# Designing an antibody against a bacterial NTP-binding protein

How does an antibody grip a surface made largely of charged side chains, amides and exposed backbone? Water already satisfies these groups, so a binder that covers them must replace the hydrogen bonds it displaces while finding some nonpolar surface to pack against. This site, on an NTP-binding protein from Gammaproteobacteria, poses that problem across its strands and loops.

Target sequence: MNGQFRAFEVRRNDPQTIAVVGDIDVHSVLLARREGEALLCEMEKACEVDLIDLGQAGSVVMSMLLCWMRLANAKSVELSIVNAPQRFSELCRASGLDRVLFGKRR

Starting antibody Fv: VH: EVKLEESGGGLVQPGGSMKLSCATSGFNFDSYIMDWVRQSPEKGLEWVAEIKSKKDNYATYYAESVKGRFTISRDDSKRRVYLQMNTLRAEDTGIYYCTGILSRYGILRYWGQGTLVTVSA VL: DVVMTQTPLSLPVSLGNQASISCRSSQSLLDSSGNNLLHWYLQKPGQSPKLLIYKADNRLSGVPDRFSGSGSGTDFTLKISRVEAEDLGVYFCSQYVQGPPTFGSGTKLEIK

The predicted pose of the binder on its target:
Amino acid sequence: MNGQFRAFEVRRNDPQTIAVVGDIDVHSVLLARREGEALLCEMEKACEVDLIDLGQAGSVVMSMLLCWMRLANAKSVELSIVNAPQRFSELCRASGLDRVLFGKRR
Amino acid sequence: EVKLEESGGGLVQPGGSMKLSCATSGFNFDSYIMDWVRQSPEKGLEWVAEIKSKKDNYATYYAESVKGRFTISRDDSKRRVYLQMNTLRAEDTGIYYCTGILSRYGILRYWGQGTLVTVSA
Amino acid sequence: DVVMTQTPLSLPVSLGNQASISCRSSQSLLDSSGNNLLHWYLQKPGQSPKLLIYKADNRLSGVPDRFSGSGSGTDFTLKISRVEAEDLGVYFCSQYVQGPPTFGSGTKLEIK
Repeated sequence: MNGQFRAFEVRRNDPQTIAVVGDIDVHSVLLARREGEALLCEMEKACEVDLIDLGQAGSVVMSMLLCWMRLANAKSVELSIVNAPQRFSELCRASGLDRVLFGKRR
Repeated sequence: EVKLEESGGGLVQPGGSMKLSCATSGFNFDSYIMDWVRQSPEKGLEWVAEIKSKKDNYATYYAESVKGRFTISRDDSKRRVYLQMNTLRAEDTGIYYCTGILSRYGILRYWGQGTLVTVSA
Repeated sequence: DVVMTQTPLSLPVSLGNQASISCRSSQSLLDSSGNNLLHWYLQKPGQSPKLLIYKADNRLSGVPDRFSGSGSGTDFTLKISRVEAEDLGVYFCSQYVQGPPTFGSGTKLEIK
């Protein structure tokens, strides 16, 4: 159980969806990453990562999502990211990662 | 697939009672704060009541216009939220929607189809 | 309570033209982290409201890019660059910076 000052949650919203909620920074990203990896290990075929409730996020969140994508690929699970906040999407684009993270449409 | 289905609406006389139910599926209901929002031509969309998740001890909150008359409750095992409405008044007439919030940002992500409540003599 | 004022209340538009809808709040909707806690919903005829834009300028996935939100603090705008028939309905803004949640009175987008 996390401490009372935890500013984020990574949770299974349904059998194929991981919700990322709140603020993730350099001090919390490793725990958030591990929690998402544990959920992803229980999933098959597809995983949707929903960022609608994502708060403050920087490059460490991009790194976390890339780690989840690598794990999903290794498990043959199709991972897609939806509802990325515009500010975060712009950061991903500036880092050259928008196609990797958001590419596959249709 | 996310579904919210409200039921229990209908015609009722002033002073009467009615209980609305909202059946949910397709999302982790236990983590959501659940709300009732009503809609009328006169007042538009109006928040009615909210019940927090287990994390916040199921705390309840009510609009001043319904406080003392309405009671929101939830059953996490059945993934349902309820609204008991007592001492109904004509101004309570409207379409009642079940909706939910996951975080402090107050994004009303999922809405049901609504159930019509008509309070008329 | 935070008062949300929408203008116009009715917006007739020709298909293919731009539409612009204003939402103003009686107090700032910025939270301590710089988020604007202002959301836009579309209610199509005979349907319930559906989320369109969250936190002022973020489109929900699946919402066409002809929709854009802008603004900060107390003044917010929703623009539709080329209105299509499927865009018709009533648009609402909402706030959640301070309880209770409150909504604008709505802007009905209709064919001119």

All structures and binding effects here are predictions, not measurements, and may be mistaken. Antibody residues carry H: or L: for the heavy or light chain and are numbered sequentially along each; target residues have no prefix.

In the starting model, CDR-H1 meets R11 and N13, CDR-H3 lies over I52 and D53, and CDR-L2 contacts the stretch around N83. Each variant is built from and compared with the current lead, initially this design. When substitutions come together, their separate effects can only be inferred.

## 1. H:R104V + L:N58L

This variant is predicted to be strongly deleterious. In CDR-H3, H:R104 only grazes D23, whereas valine packs against R6, A7, F8 and V21. In CDR-L2, leucine contacts Q56, giving up the asparagine's packing on P85 and hydrogen bond to the Q86 backbone. The antibody shifts and H:S103 releases D53, so the new packing may come at the expense of polar pairing. The starting design remains the lead.

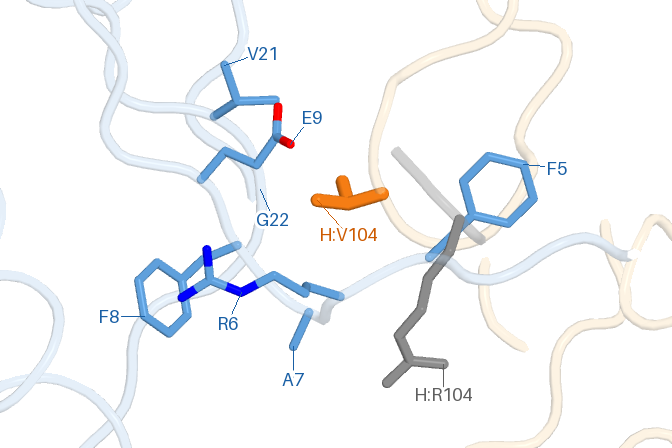
H:R104V near target R6, A7, F8 and V21, with the old binder laid onto the new pose (old side chain gray, new orange, target blue). Throughout, dashed lines are the polar contacts of just the one model drawn; the text follows the consensus of the predictions, so the two can differ.

## 2. H:L102T + H:R104Y

These CDR-H3 substitutions come out ahead in the prediction. H:L102 packs against V21 and D53; threonine keeps the D53 contact and adds a hydrogen bond to it. Tyrosine at H:104 lies against G22, D53 and G55, hydrogen-bonds to D23, and bonds to D53 through its backbone.

As the pose adjusts, the backbones of H:S103 and H:Y105 also bond to D53, although the H:S103 side-chain bond and the salt bridge from H:K55 to E9 disappear. Surrounding a carboxylate with donors plausibly repays its loss of water, while glycines let a flat ring approach closely. Both substitutions are carried forward.

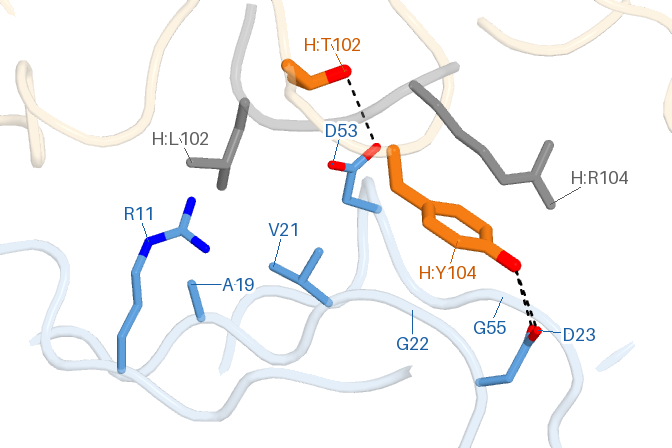
H:L102T + H:R104Y with target V21, G22, D23, D53 and G55.

## 3. L:S33R + L:Y54E

The model finds this variant much less likely to bind, and cannot place it reliably. In the current lead, L:S33 of CDR-L1 scarcely reaches Q56, but the framework residue L:Y54 packs against I52 and bonds to the N83 backbone. Glutamate offers neither a ring nor a hydroxyl donor, which may explain part of the loss.

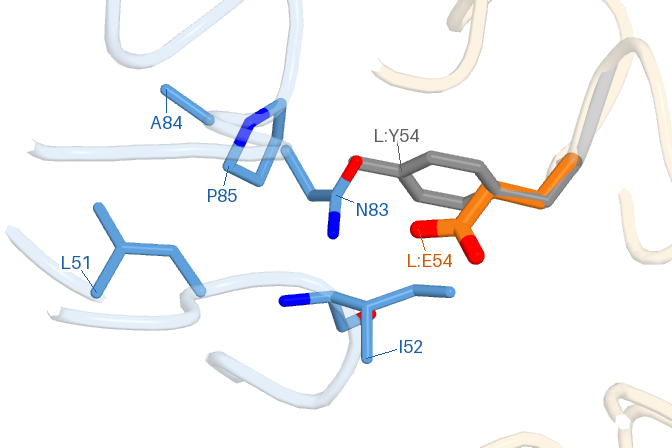
L:Y54E near target I52 and N83, with the variant laid onto the earlier design's pose.

## 4. H:F27W + H:S31G

This CDR-H1 variant is expected to be a weaker binder. Tryptophan, like the phenylalanine before it, only skims the target around N13, while glycine removes the packing of H:S31 against R11. In the shifted pose H:Y32 engages N13, but H:Y104 loses its bonds to D23 and D53. A change in one loop thus appears able to unsettle another.

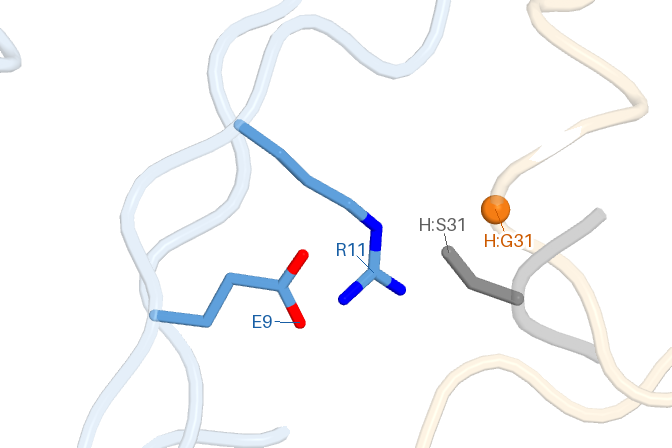
H:S31G beside target E9 and R11.

## 5. H:T102H + L:N58V

By the score, this pair is far inferior to the current lead. No dependable pose emerges, so we can reason only from what is removed: the H:T102 hydrogen bond to D53 and the L:N58 bond to the Q86 backbone. Histidine may be too bulky to stand in for threonine, and valine's side chain cannot hydrogen-bond.

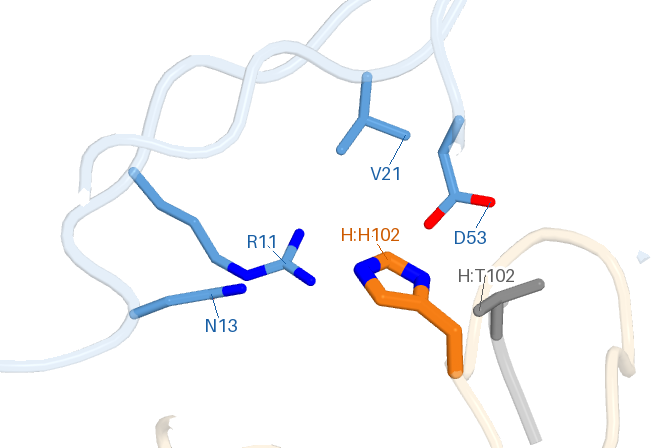
H:T102H with target R11, N13, V21 and D53.

## 6. L:D57S + L:L60F

These CDR-L2 substitutions fall far behind in the prediction, and the binding geometry is uncertain. In the current lead, L:D57 hardly meets Q86 and L:L60 rests against N83. Losing a charge or adding a ring could disturb the loop, but such modest contacts do not explain so large a drop.

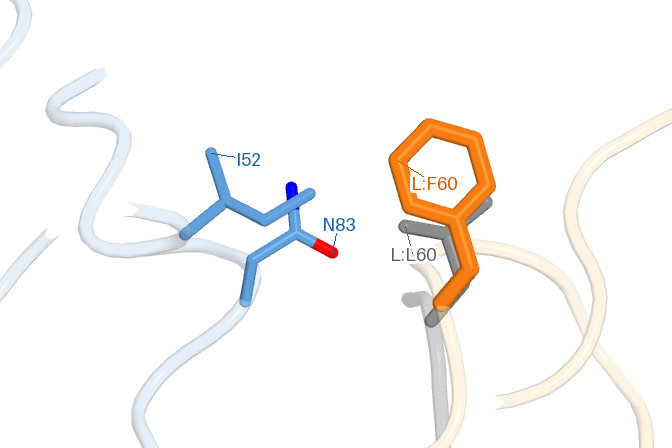
L:L60F beside target I52 and N83.

## 7. H:N28L + H:T102V

A much weaker binder is expected here. Leucine at H:28 in CDR-H1 keeps the backbone pairing with N13, but leaves R11 to pack along R12 through P15. Valine has nearly threonine's shape without its hydroxyl; it loses D53 and bonds to R11 through its backbone. The pose moves, and H:Y104 lets go of D23. This suggests that shape alone is insufficient at H:102, though the leucine may contribute.

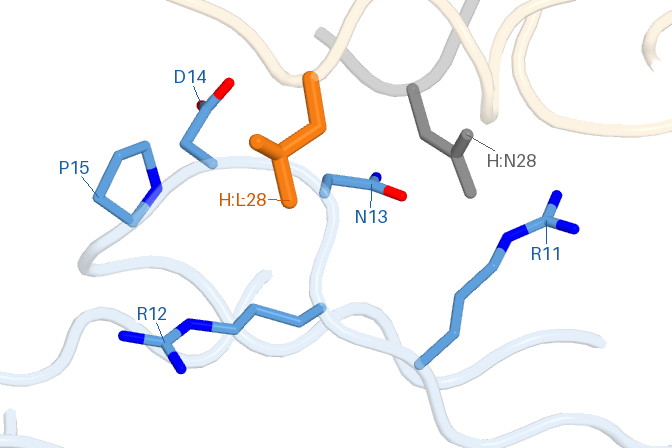
H:N28L along target R11, R12, N13, D14 and P15.

## 8. H:N28H + H:Y105F

Together these substitutions are predicted to be beneficial. Histidine preserves the asparagine's packing against R11 and N13 and its backbone bonds to N13. In CDR-H3, phenylalanine gives up the tyrosine's hydrogen bond to the L54 backbone, keeps its own backbone bond to D53, and extends its packing from D53 and L54 to G55.

The hydroxyl seems dispensable, perhaps because the ring settles closer without it, but the contacts do not establish which substitution supplies the gain. This variant becomes the current lead.

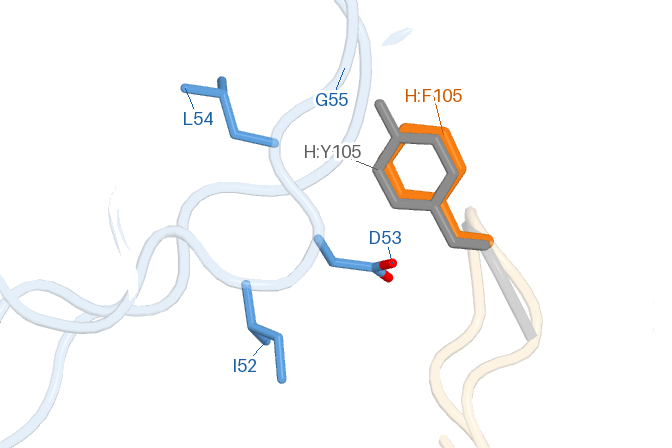
H:Y105F with target I52, D53, L54 and G55.

## 9. H:H28S + H:T102F

The prediction puts this pair far behind the new lead. Serine bonds to the R12 and N13 backbones but lacks the histidine's packing. Phenylalanine abandons D53 for N13 and I52, while H:S31 loses R11 and H:Y104 loses its D23 bond. A large nonpolar ring is probably a poor replacement for a small donor beside a carboxylate.

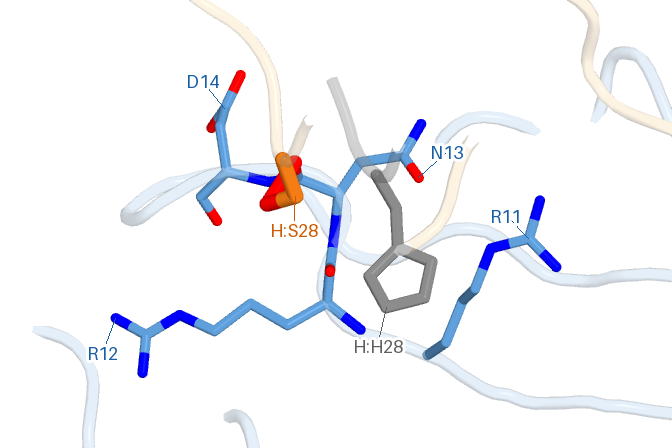
H:H28S near target R11, R12, N13 and D14.

## 10. H:Y104H + H:Y110E

Binding is far less likely for this CDR-H3 variant, by the model. H:Y104 covers V21, G22, D53 and G55 and bonds to D23, whereas histidine here holds no lasting contact. Neither does glutamate at H:110, where tyrosine only brushes N13. The H:S103 and H:F105 backbones also release D53, suggesting a looser loop despite a regained H:S103 side-chain bond.

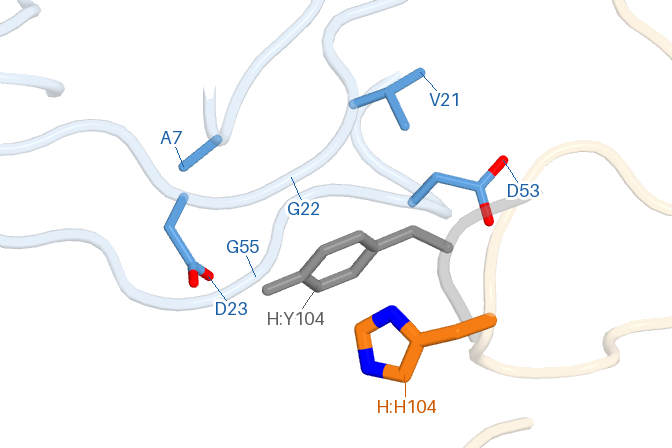
H:Y104H with target V21, G22, D23, D53 and G55.

## 11. H:Y104L + L:S33W

This combination is predicted to be deleterious. Leucine contacts R6 in place of all the tyrosine's partners, and the H:S103 and H:F105 backbone bonds to D53 disappear. Tryptophan reaches much further than serine, touching G3, Q4, R6 and Q56. Extra surface at the rim apparently does not make up for losses at the center.

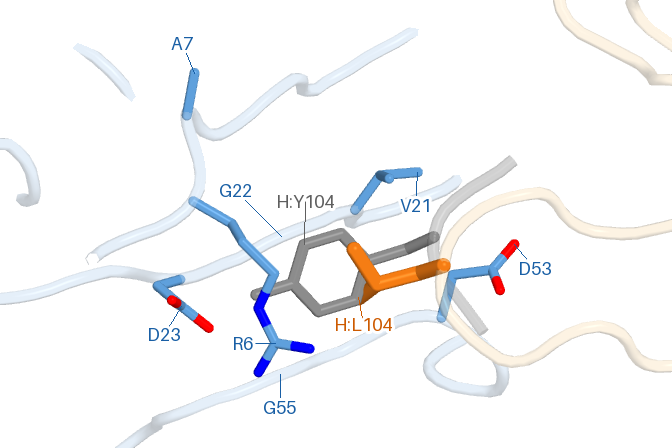
H:Y104L among target R6, V21, G22, D23 and D53.

## 12. H:Y104R + L:L60F

The variant is greatly inferior by the score. Restoring arginine yields a salt bridge to D23 but sacrifices the ring's packing and the backbone bond to D53. Phenylalanine at L:60 adds I52 to its N83 contact, while the antibody shifts and CDR-H1 loses contacts with R11 and N13. Charge pairing with D23 seems insufficient, although L:L60F also appears in variant 6 and may share responsibility.

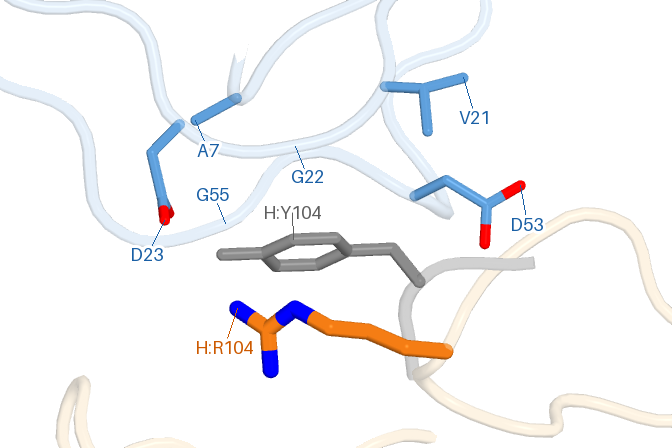
H:Y104R near target G22, D23, D53 and G55.

## 13. H:H28L + H:S103H

Weaker binding is expected from this pair. Histidine at H:103 retains the backbone bond to D53, which needs no particular side-chain group. Leucine at H:28 trades R11 for R12 and loses the backbone-to-backbone bond with N13. With H:S31 also ceasing to pack against R11 in the altered pose, a poorer CDR-H1 fit is a plausible cause.

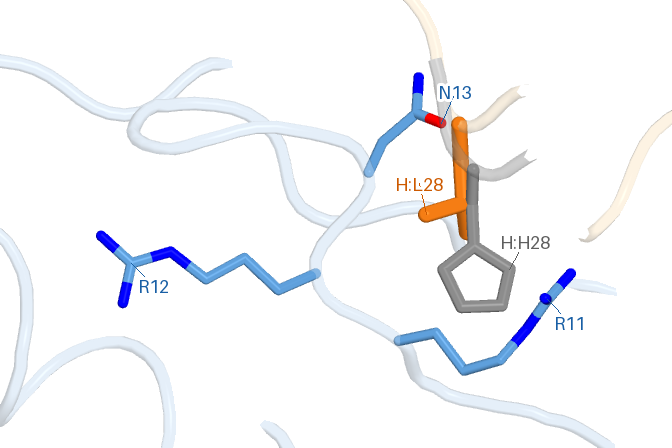
H:H28L beside target R11, R12 and N13.

## 14. L:S33W + L:L60S

These light-chain substitutions are predicted to be severely deleterious. Tryptophan reaches A7, where serine only grazes Q56, but shortening L:L60 removes its contact with N83. Nearby L:S61 stops packing against V82, and CDR-H3 loses some of its hold on D53 and G55. Leucine may help seat CDR-L2 against the target.

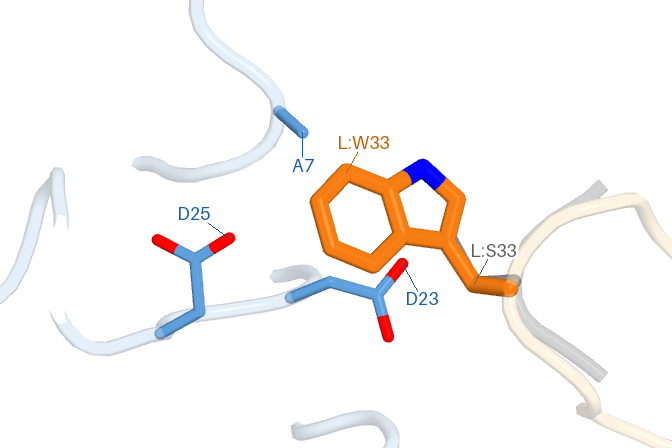
L:S33W near target A7, D23 and D25, with the old binder laid onto the new pose.

## 15. H:G26A + L:S61G

This variant comes out far behind in the prediction. L:S61 packs against V82 and bonds to both the backbone and side chain of N83; glycine keeps only the bond made by its own backbone. H:26 remains marginal to the interface, yet H:F27 takes over the N13 backbone pairing from H:H28. Both the missing hydroxyl and a rearranged CDR-H1 could matter, since glycine permits conformations that alanine resists.

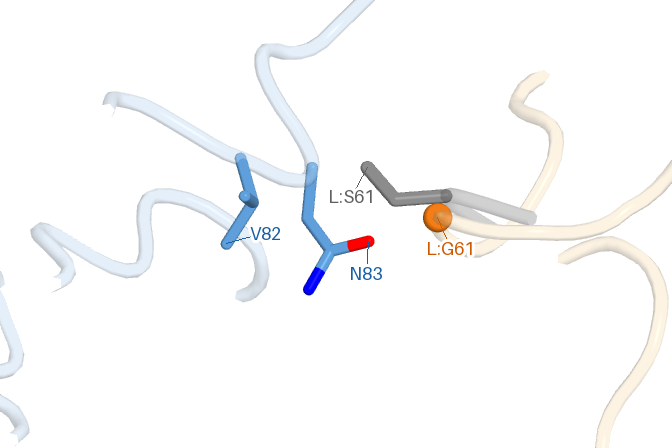
L:S61G beside target V82 and N83.

## 16. L:Y54R + L:S61Y

By the model, this design is much less likely to bind. Arginine finds no stable partner, forfeiting the tyrosine's contacts with I52 and N83. Tyrosine at L:61 merely skims Q86 in place of serine's close fit to V82 and N83. The pose shifts and H:H28 loses its N13 bonds, as might follow from removing a light-chain anchor.

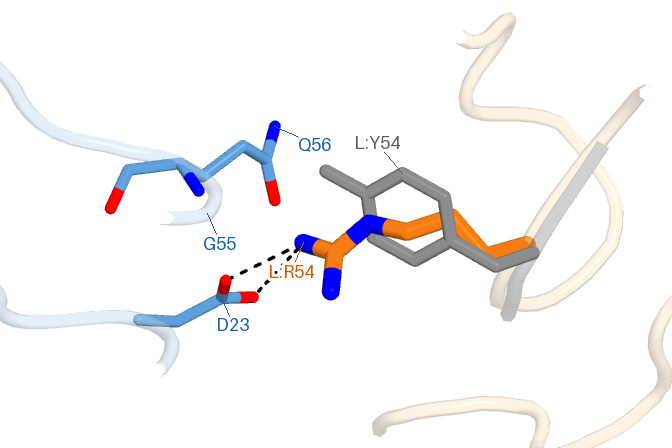
L:Y54R with target D23, G55 and Q56, with the old binder laid onto the new pose.

## 17. H:Y104H + L:L60H

The double histidine variant is inferior by the score, though less sharply than variant 10. This time H:H104 retains packing against V21, G22 and D53 and the backbone bond to D53, but misses D23 and G55. L:H60 makes only glancing contacts, and neighboring L:S61 loses its side-chain bonds to N83. Histidine can evidently mimic part of tyrosine's role, depending on the accompanying substitution.

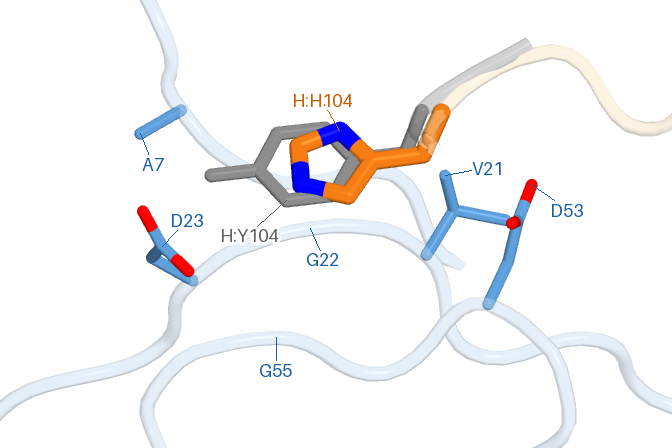
H:Y104H near target A7, V21, G22, D23, D53 and G55.

## 18. H:Y104D + H:F105D

A far weaker binder is predicted, with no trustworthy pose. The substitutions remove the rings that cover V21, G22 and D53 through G55. In the lead's geometry they would also bring negative charges near D23 and D53, so lost packing and repulsion are both likely explanations.

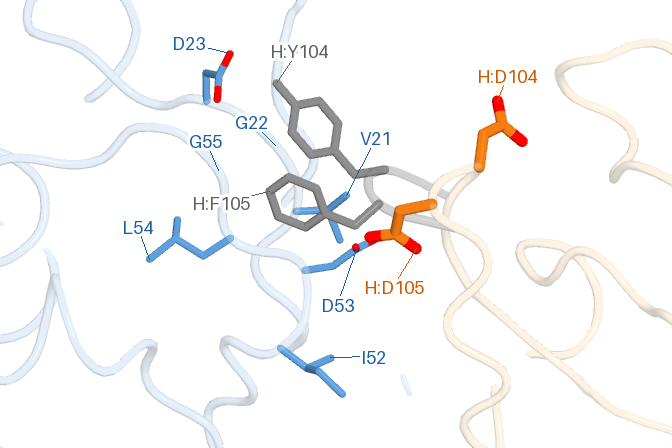
H:Y104D + H:F105D near target D23, D53, L54 and G55, with the variant laid onto the earlier design's pose.

## What the target asks of a binder

The best design is variant 8, which carries H:N28H + H:L102T + H:R104Y + H:Y105F and an unchanged light chain. It comes out far ahead of the start in the prediction, with a confidently modelled interface.

Final sequence: VH: EVKLEESGGGLVQPGGSMKLSCATSGFHFDSYIMDWVRQSPEKGLEWVAEIKSKKDNYATYYAESVKGRFTISRDDSKRRVYLQMNTLRAEDTGIYYCTGITSYFGILRYWGQGTLVTVSA VL: DVVMTQTPLSLPVSLGNQASISCRSSQSLLDSSGNNLLHWYLQKPGQSPKLLIYKADNRLSGVPDRFSGSGSGTDFTLKISRVEAEDLGVYFCSQYVQGPPTFGSGTKLEIK

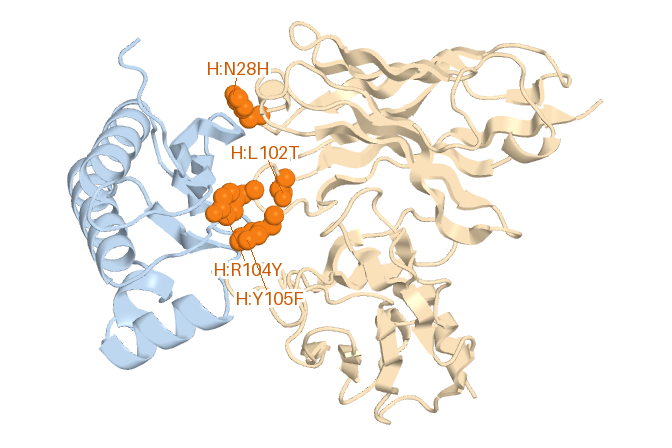
The final complex, with the target pale blue, the binder pale orange and side chains that differ from the start as orange spheres.

The predictions favor a CDR-H3 that surrounds D53 with hydrogen-bond donors: a small hydroxyl side chain at H:102 and the backbone of H:103 through H:105. They favor tyrosine at H:104, covering V21, G22 and G55 while reaching D23, and phenylalanine at H:105, against L54 and G55. H:I107 and H:R109 pack against I52, and the latter forms a salt bridge with D50, though neither position is varied.

On one flank, the preferred model has H:H28 and H:S31 holding R11, with the H:28 backbone paired to N13. On the other, it has an aromatic donor at L:54, leucine at L:60 and a small hydroxyl at L:61 gathered around N83, with an amide at L:58 bonding to the Q86 backbone.

Because the substitutions come in pairs, these preferences remain inferences. The predictions argue against bulky or nonpolar residues at H:102, acids in place of the CDR-H3 rings, and disturbance of the N83 contacts. Above all, they disfavor new peripheral packing gained at the cost of the hydrogen bonds to D53, D23 and N13.